# Variants of a minibinder against Veillonella thioredoxin

Target, thioredoxin from Veillonella: MAVTKIESLEALETLLKDSSKVVVADFWATWCKPCELMNPEIEKLAEDMKDDLDVVTIDVEALKDVALKYNIQGIPTLICFKNGKEKDRIAGYKPAPIVEGLIRSIIK

Starting binder: SEEAQARWLFNLYAKMLFGGGNLESLDSFSDADLDAAAREFLRHVRENYSPETYRNLVRDVRRYLREIRRRR

All structures and outcomes described here are computed predictions, and none has been tested at the bench.

## 1. W8R/L9K

In the binder's first helix, Trp8 lay against the target's Val60, Lys64, Ala67 and Leu68 and hydrogen-bonded to its Ile72 backbone, while Leu9 touched target Glu61 and Lys64. With W8R/L9K in place, predicted binding was far weaker than for the incumbent, the starting design. No reliable pose emerged, probably because two positive charges replaced nonpolar packing beside a target lysine.

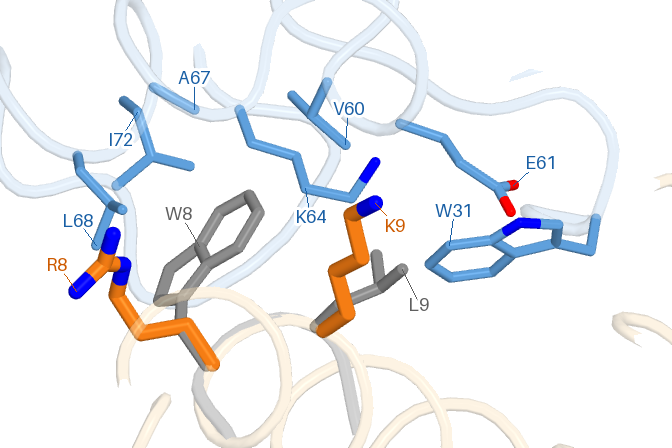
W8R/L9K laid onto the earlier pose, with old side chains gray, new ones orange and target residues, including Val60, Lys64 and Leu68, blue. Only one of the repeated predictions is pictured each time, with dashes for its possible hydrogen bonds; a bond that most other predictions lack is treated as absent in the text.

## 2. L12F/Y49F

Binder Leu12 sat among the target's Trp31, Val60, Gly74 and Ile75, and Tyr49, in a binder loop, hydrogen-bonded to target Glu61. L12F/Y49F was predicted to weaken binding greatly, leaving the binder's placement uncertain. A ring may be too bulky at position 12, although the lost tyrosine hydroxyl could also have contributed.

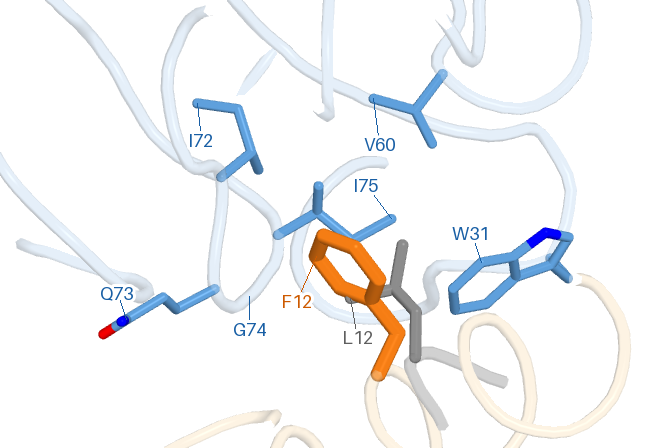
L12F among target Trp31, Val60 and Ile72 through Ile75.

## 3. L12P/K15R

This variant changed the well-packed Leu12 along with Lys15, a first-helix residue that only grazed target Gln73. Computed binding after L12P/K15R was much worse than the incumbent's, with no convincing pose. Proline lacks the amide hydrogen a helix needs, so it plausibly distorted the backbone besides removing leucine's contacts.

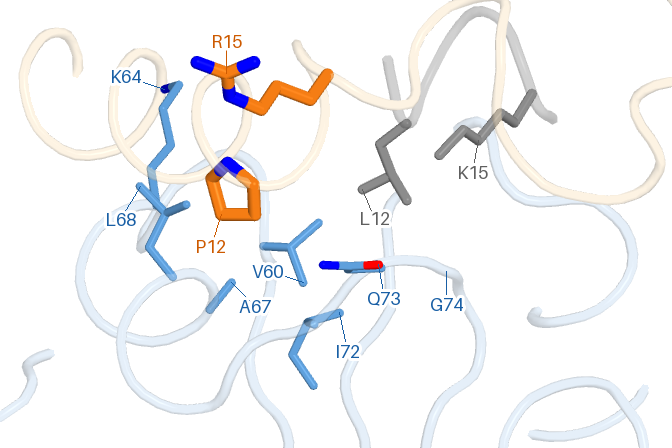
L12P/K15R laid onto the earlier pose, near target Val60, Ile72, Gln73 and Gly74.

## 4. L9F/Y13E

Binder Leu9 met target Glu61 and Lys64, and Tyr13, one turn along, rested on target Trp31. With L9F/Y13E in place, the modelled binder appeared to underperform the incumbent badly and found no settled position. Glutamate is likely a poor cover for an indole ring, and phenylalanine may have crowded position 9.

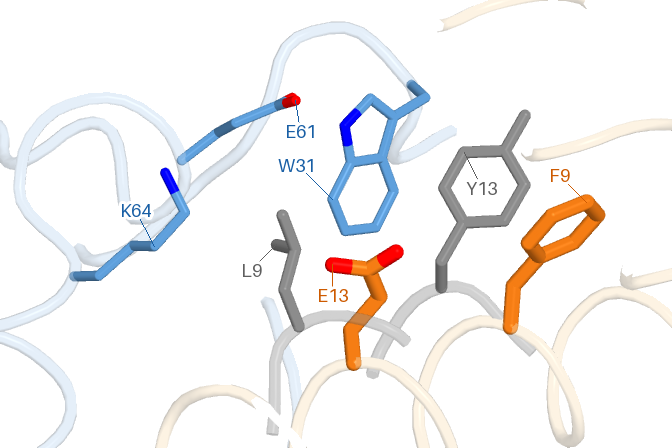
L9F/Y13E laid onto the earlier pose, with target Trp31, Glu61 and Lys64.

## 5. Q5R/L12R

Early in the first helix, binder Gln5 touched target Lys64 and Leu68, while Leu12 occupied the patch around target Val60. Owing to Q5R/L12R, the predicted complex weakened sharply and lost its defined pose. Both edits are suspect, since one would bring a positive charge toward Lys64 and the other would put one on a largely nonpolar surface.

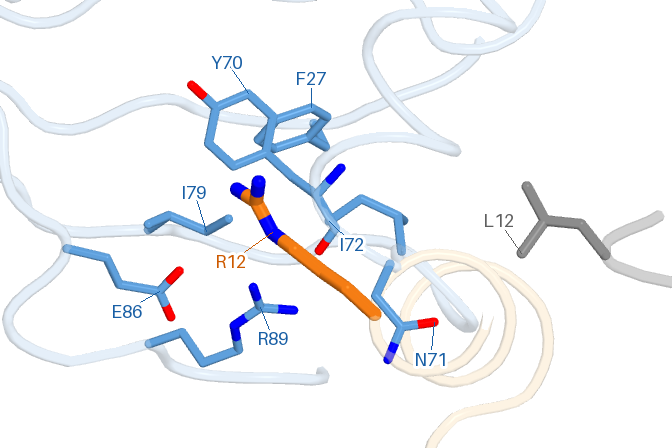
L12R laid onto the earlier pose, with target residues including Tyr70, Asn71 and Ile72.

## 6. H44Y/R59S

His44, in the binder's second helix, hydrogen-bonded to target Glu61; Arg59, in the third, had no lasting target contact. The prediction marked H44Y/R59S as strongly affinity-reducing. No trustworthy pose remained. The longer tyrosine probably could not reproduce histidine's bond, though an effect of R59S on the fold cannot be excluded.

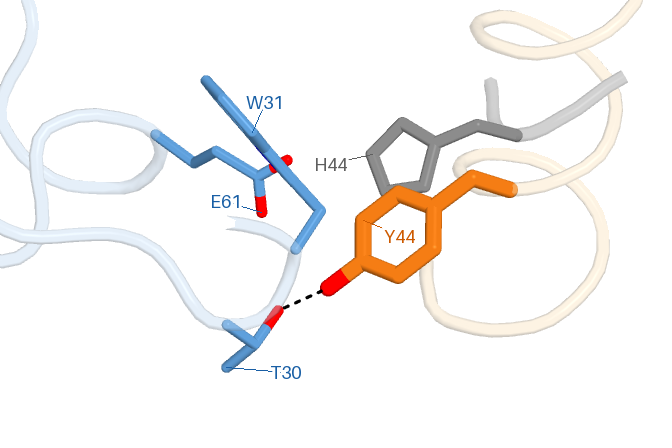
H44Y beside target Thr30, Trp31 and Glu61.

## 7. L9K/H44M

Binder Leu9 and His44 both contacted target Glu61, the leucine also reaching Lys64. With L9K/H44M in place, expected binding was far weaker than for the incumbent, and the binder could not be placed reliably. Methionine cannot donate histidine's hydrogen bond, and lysine charges a packing position, so either could have been responsible.

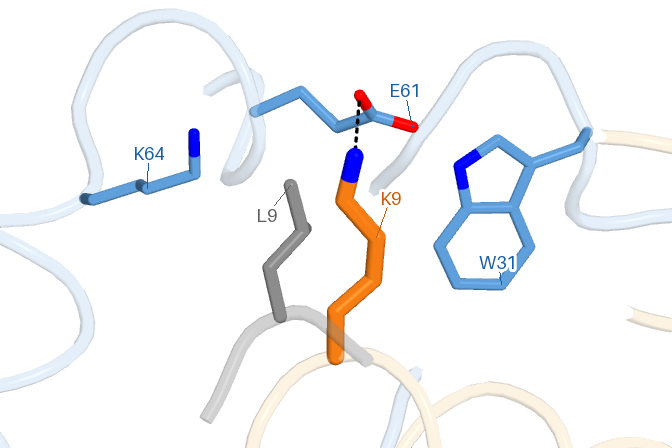
L9K near target Trp31, Glu61 and Lys64.

## 8. L9R

Here binder Leu9, lying against target Glu61 and Lys64, changed alone. L9R was predicted to weaken binding severely, with no dependable pose. One might have expected a salt bridge to Glu61, but the site seems to prefer a compact aliphatic group against those residues' carbon chains. That reading also fits the paired lysine and phenylalanine variants.

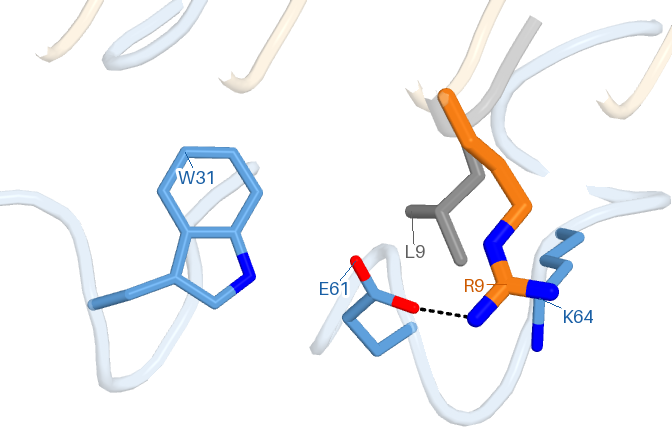
L9R near target Trp31, Glu61 and Lys64.

## 9. K15Y/Y49K

Binder Lys15 brushed target Gln73, and Tyr49 hydrogen-bonded to target Glu61. Computed binding after K15Y/Y49K was on par with the incumbent's, so the starting design stayed. Tyr15 made no persistent contact, and Lys49 touched Glu61 without the hydrogen bond. Binder Leu23 gained a backbone-to-backbone hydrogen bond with target Gln73, and His44 reached target Trp31. These gains, or lysine's attraction to glutamate, may have offset the loss.

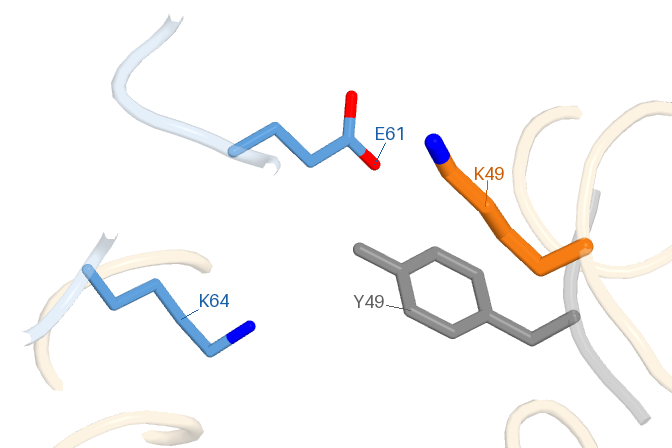
Y49K with target Glu61 and Lys64.

## 10. Q5E

Binder Gln5 lay alongside target Lys64 and Leu68. With Q5E in place, the modelled binder appeared to outbind the incumbent, and the edit was carried forward. Glu5 kept both neighbors, so the likely gain was a negative charge beside Lys64 with little change in shape. Binder Tyr49 added a hydrogen bond to that lysine, and Leu12 traded target Ile75 for Gln73.

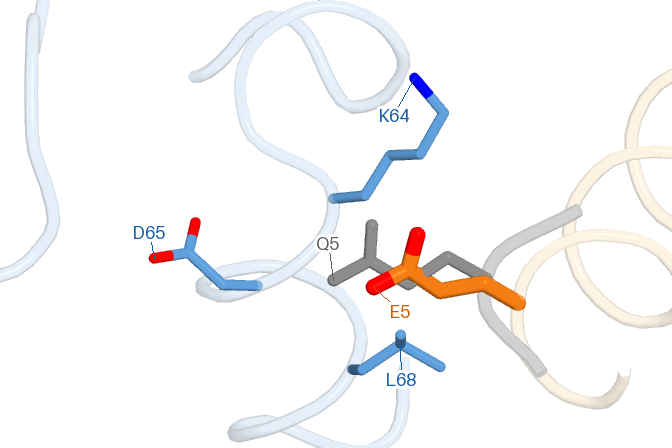
Q5E with target Lys64, Asp65 and Leu68.

## 11. W8L/Y13F

Binder Trp8 still spanned target Val60, Lys64, Ala67 and Leu68 and bonded to the Ile72 backbone, while Tyr13 covered target Trp31. Owing to W8L/Y13F, the predicted complex weakened greatly. Leu8 reached only Lys64 and Leu68, and Phe13 stayed on Trp31. The pose shifted, making some new contacts but separating binder Glu5, Leu12 and Met16 from target Leu68, Trp31 and Ile75, respectively. Trimming both aromatics may have unseated the helix in this background.

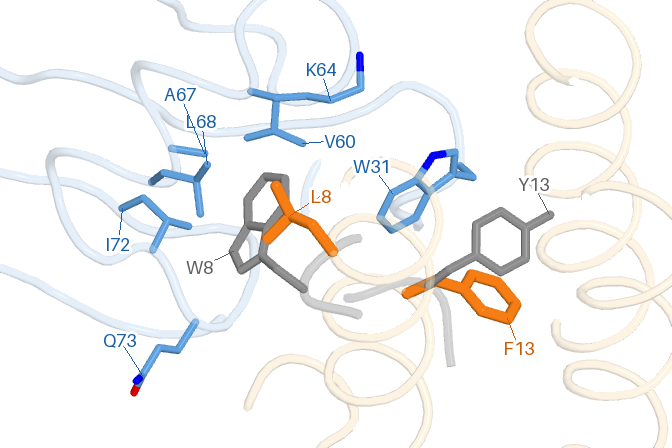
W8L/Y13F with target residues including Trp31, Lys64, Leu68 and Ile72.

## 12. W8L/N22G

The same broadly packed Trp8 was now replaced together with Asn22, a binder loop residue with no consistent target contact. The prediction marked W8L/N22G as affinity-enhancing, and both edits joined Q5E in the incumbent. Leu8 settled on target Ala67 and Leu68, without tryptophan's hydrogen bond, and Gly22 skimmed target Gln73 and Gly74. Binder Ala4 picked up target Leu68, Glu5 exchanged that contact for Asp65, and Leu12 reached target Ile72. Glycine's flexibility may have helped the binder seat the smaller leucine, but neither edit was tried alone.

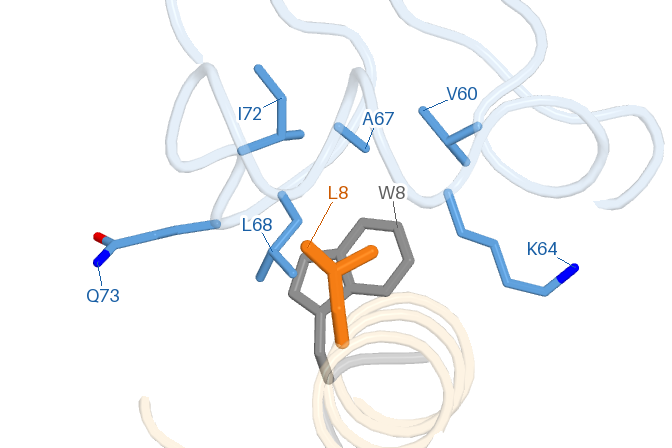
W8L with target residues including Lys64, Ala67, Leu68 and Ile72.

## 13. Y13F/M16N

Binder Tyr13 touched target Trp31, and Met16, a helical turn later, nestled among target Trp31, Cys32, Pro34 and Ile75. With Y13F/M16N in place, predicted binding was far weaker than for the incumbent, and no clear pose survived. Short, polar asparagine seems ill suited to that hydrophobic cluster, though it was not the only change.

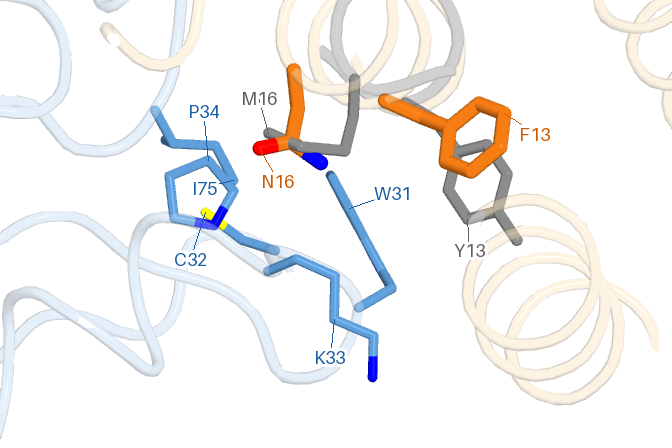
Y13F/M16N with target Trp31 through Pro34 and Ile75.

## 14. A4W/M16E

On the first helix, binder Ala4 touched target Leu68, and Met16 filled the site beside target Pro34. A4W/M16E was predicted to weaken binding drastically. The pose moved, neither new residue held a contact, and binder Leu23 left target Ala91. Glutamate, like asparagine, was probably too polar for position 16, and tryptophan's bulk may have added to the displacement.

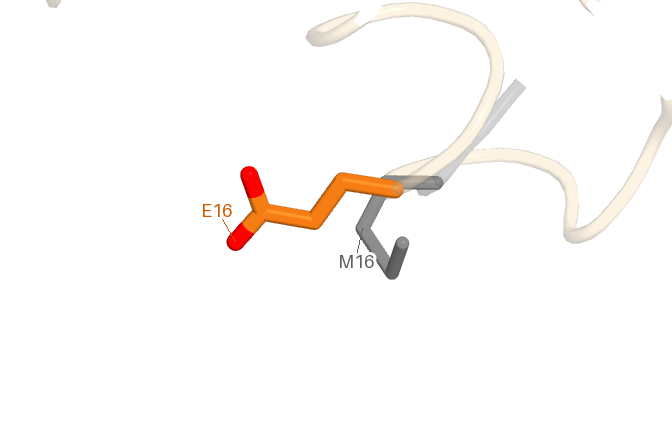
M16E, with the old binder laid onto the new pose and no target residue close enough to draw.

## 15. E5N/Y49V

Binder Glu5 contacted target Lys64 and Asp65, while Tyr49 hydrogen-bonded to target Glu61. Computed binding after E5N/Y49V was much worse than the incumbent's. Asn5 retained only Lys64, and Val49 lost hold of the target. Binder Leu9 gained target Val60, while Leu23 lost target Ala91. Removing both the negative charge and the reach to Glu61 probably explains the drop.

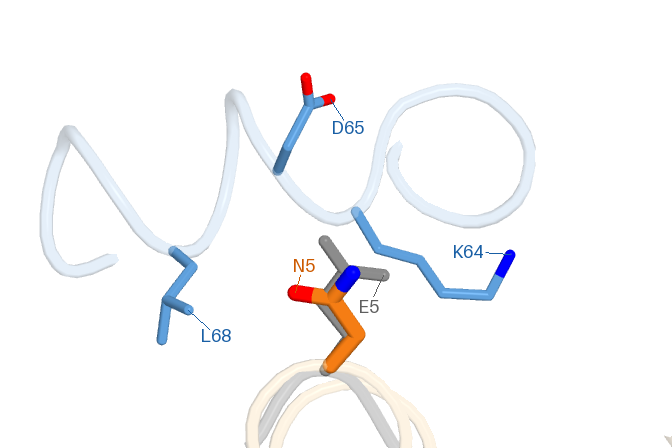
E5N with target Lys64, Asp65 and Leu68.

## 16. Y13F/L57Y

Binder Tyr13 rested on target Trp31, whereas Leu57, in the third helix, had no regular target partner. With Y13F/L57Y in place, the modelled binder appeared to outbind the incumbent, and both edits were kept. Phe13 held Trp31, Tyr57 just reached target Lys64, and binder Glu5 let go of target Asp65. These small changes do not clearly explain the gain. Since Y13F also appeared in two poor variants, its effect likely depends on the accompanying edits.

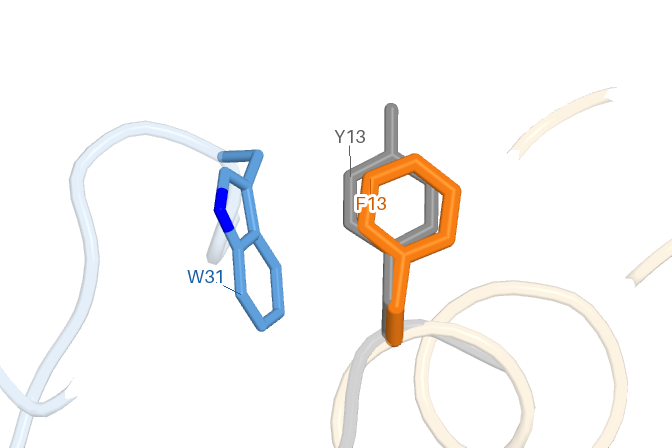
Y13F beside target Trp31.

## The final design and what the target wants

The best design carried Q5E/W8L/Y13F/N22G/L57Y and was predicted to bind far better than the start.

Final binder: SEEAEARLLFNLFAKMLFGGGGLESLDSFSDADLDAAAREFLRHVRENYSPETYRNYVRDVRRYLREIRRRR

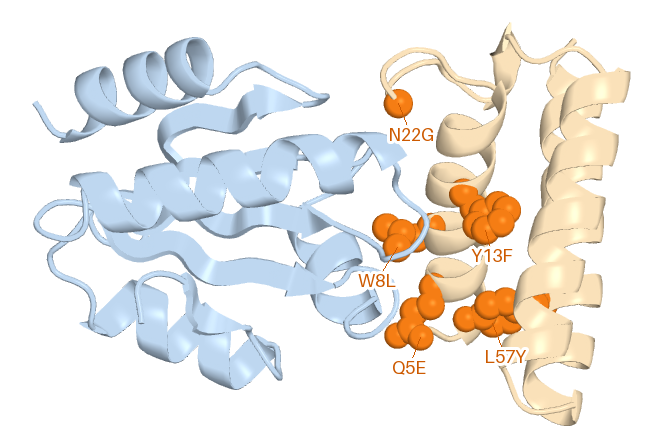
The whole final complex, with the target pale blue, the binder pale orange and side chains that differ from the start as orange spheres.

The predictions favor a nonpolar face on the binder's first helix: Leu9 against target Trp31, Glu61 and Lys64; Leu12 against target Val60 and Ile72 through Gly74; an aromatic ring at 13 on Trp31; and Met16 among target Trp31, Cys32, Pro34 and Ile75. Position 8 suits a hydrophobic side chain on target Ala67 and Leu68, though leucine fared well only alongside Gly22.

Around that face, they favor glutamate at 5 near target Lys64, His44 bonding to target Glu61, and a residue at 49 that reaches Glu61, such as tyrosine or perhaps lysine. Binder Lys15 also bonded to the target's Gln73 backbone in the final complex.

The clearest thing to avoid is arginine at 9. Paired edits also argue, less directly, against positive charge at 5 or 8, bulk, charge or proline at 12, glutamate at 13, polar residues at 16, and replacing His44.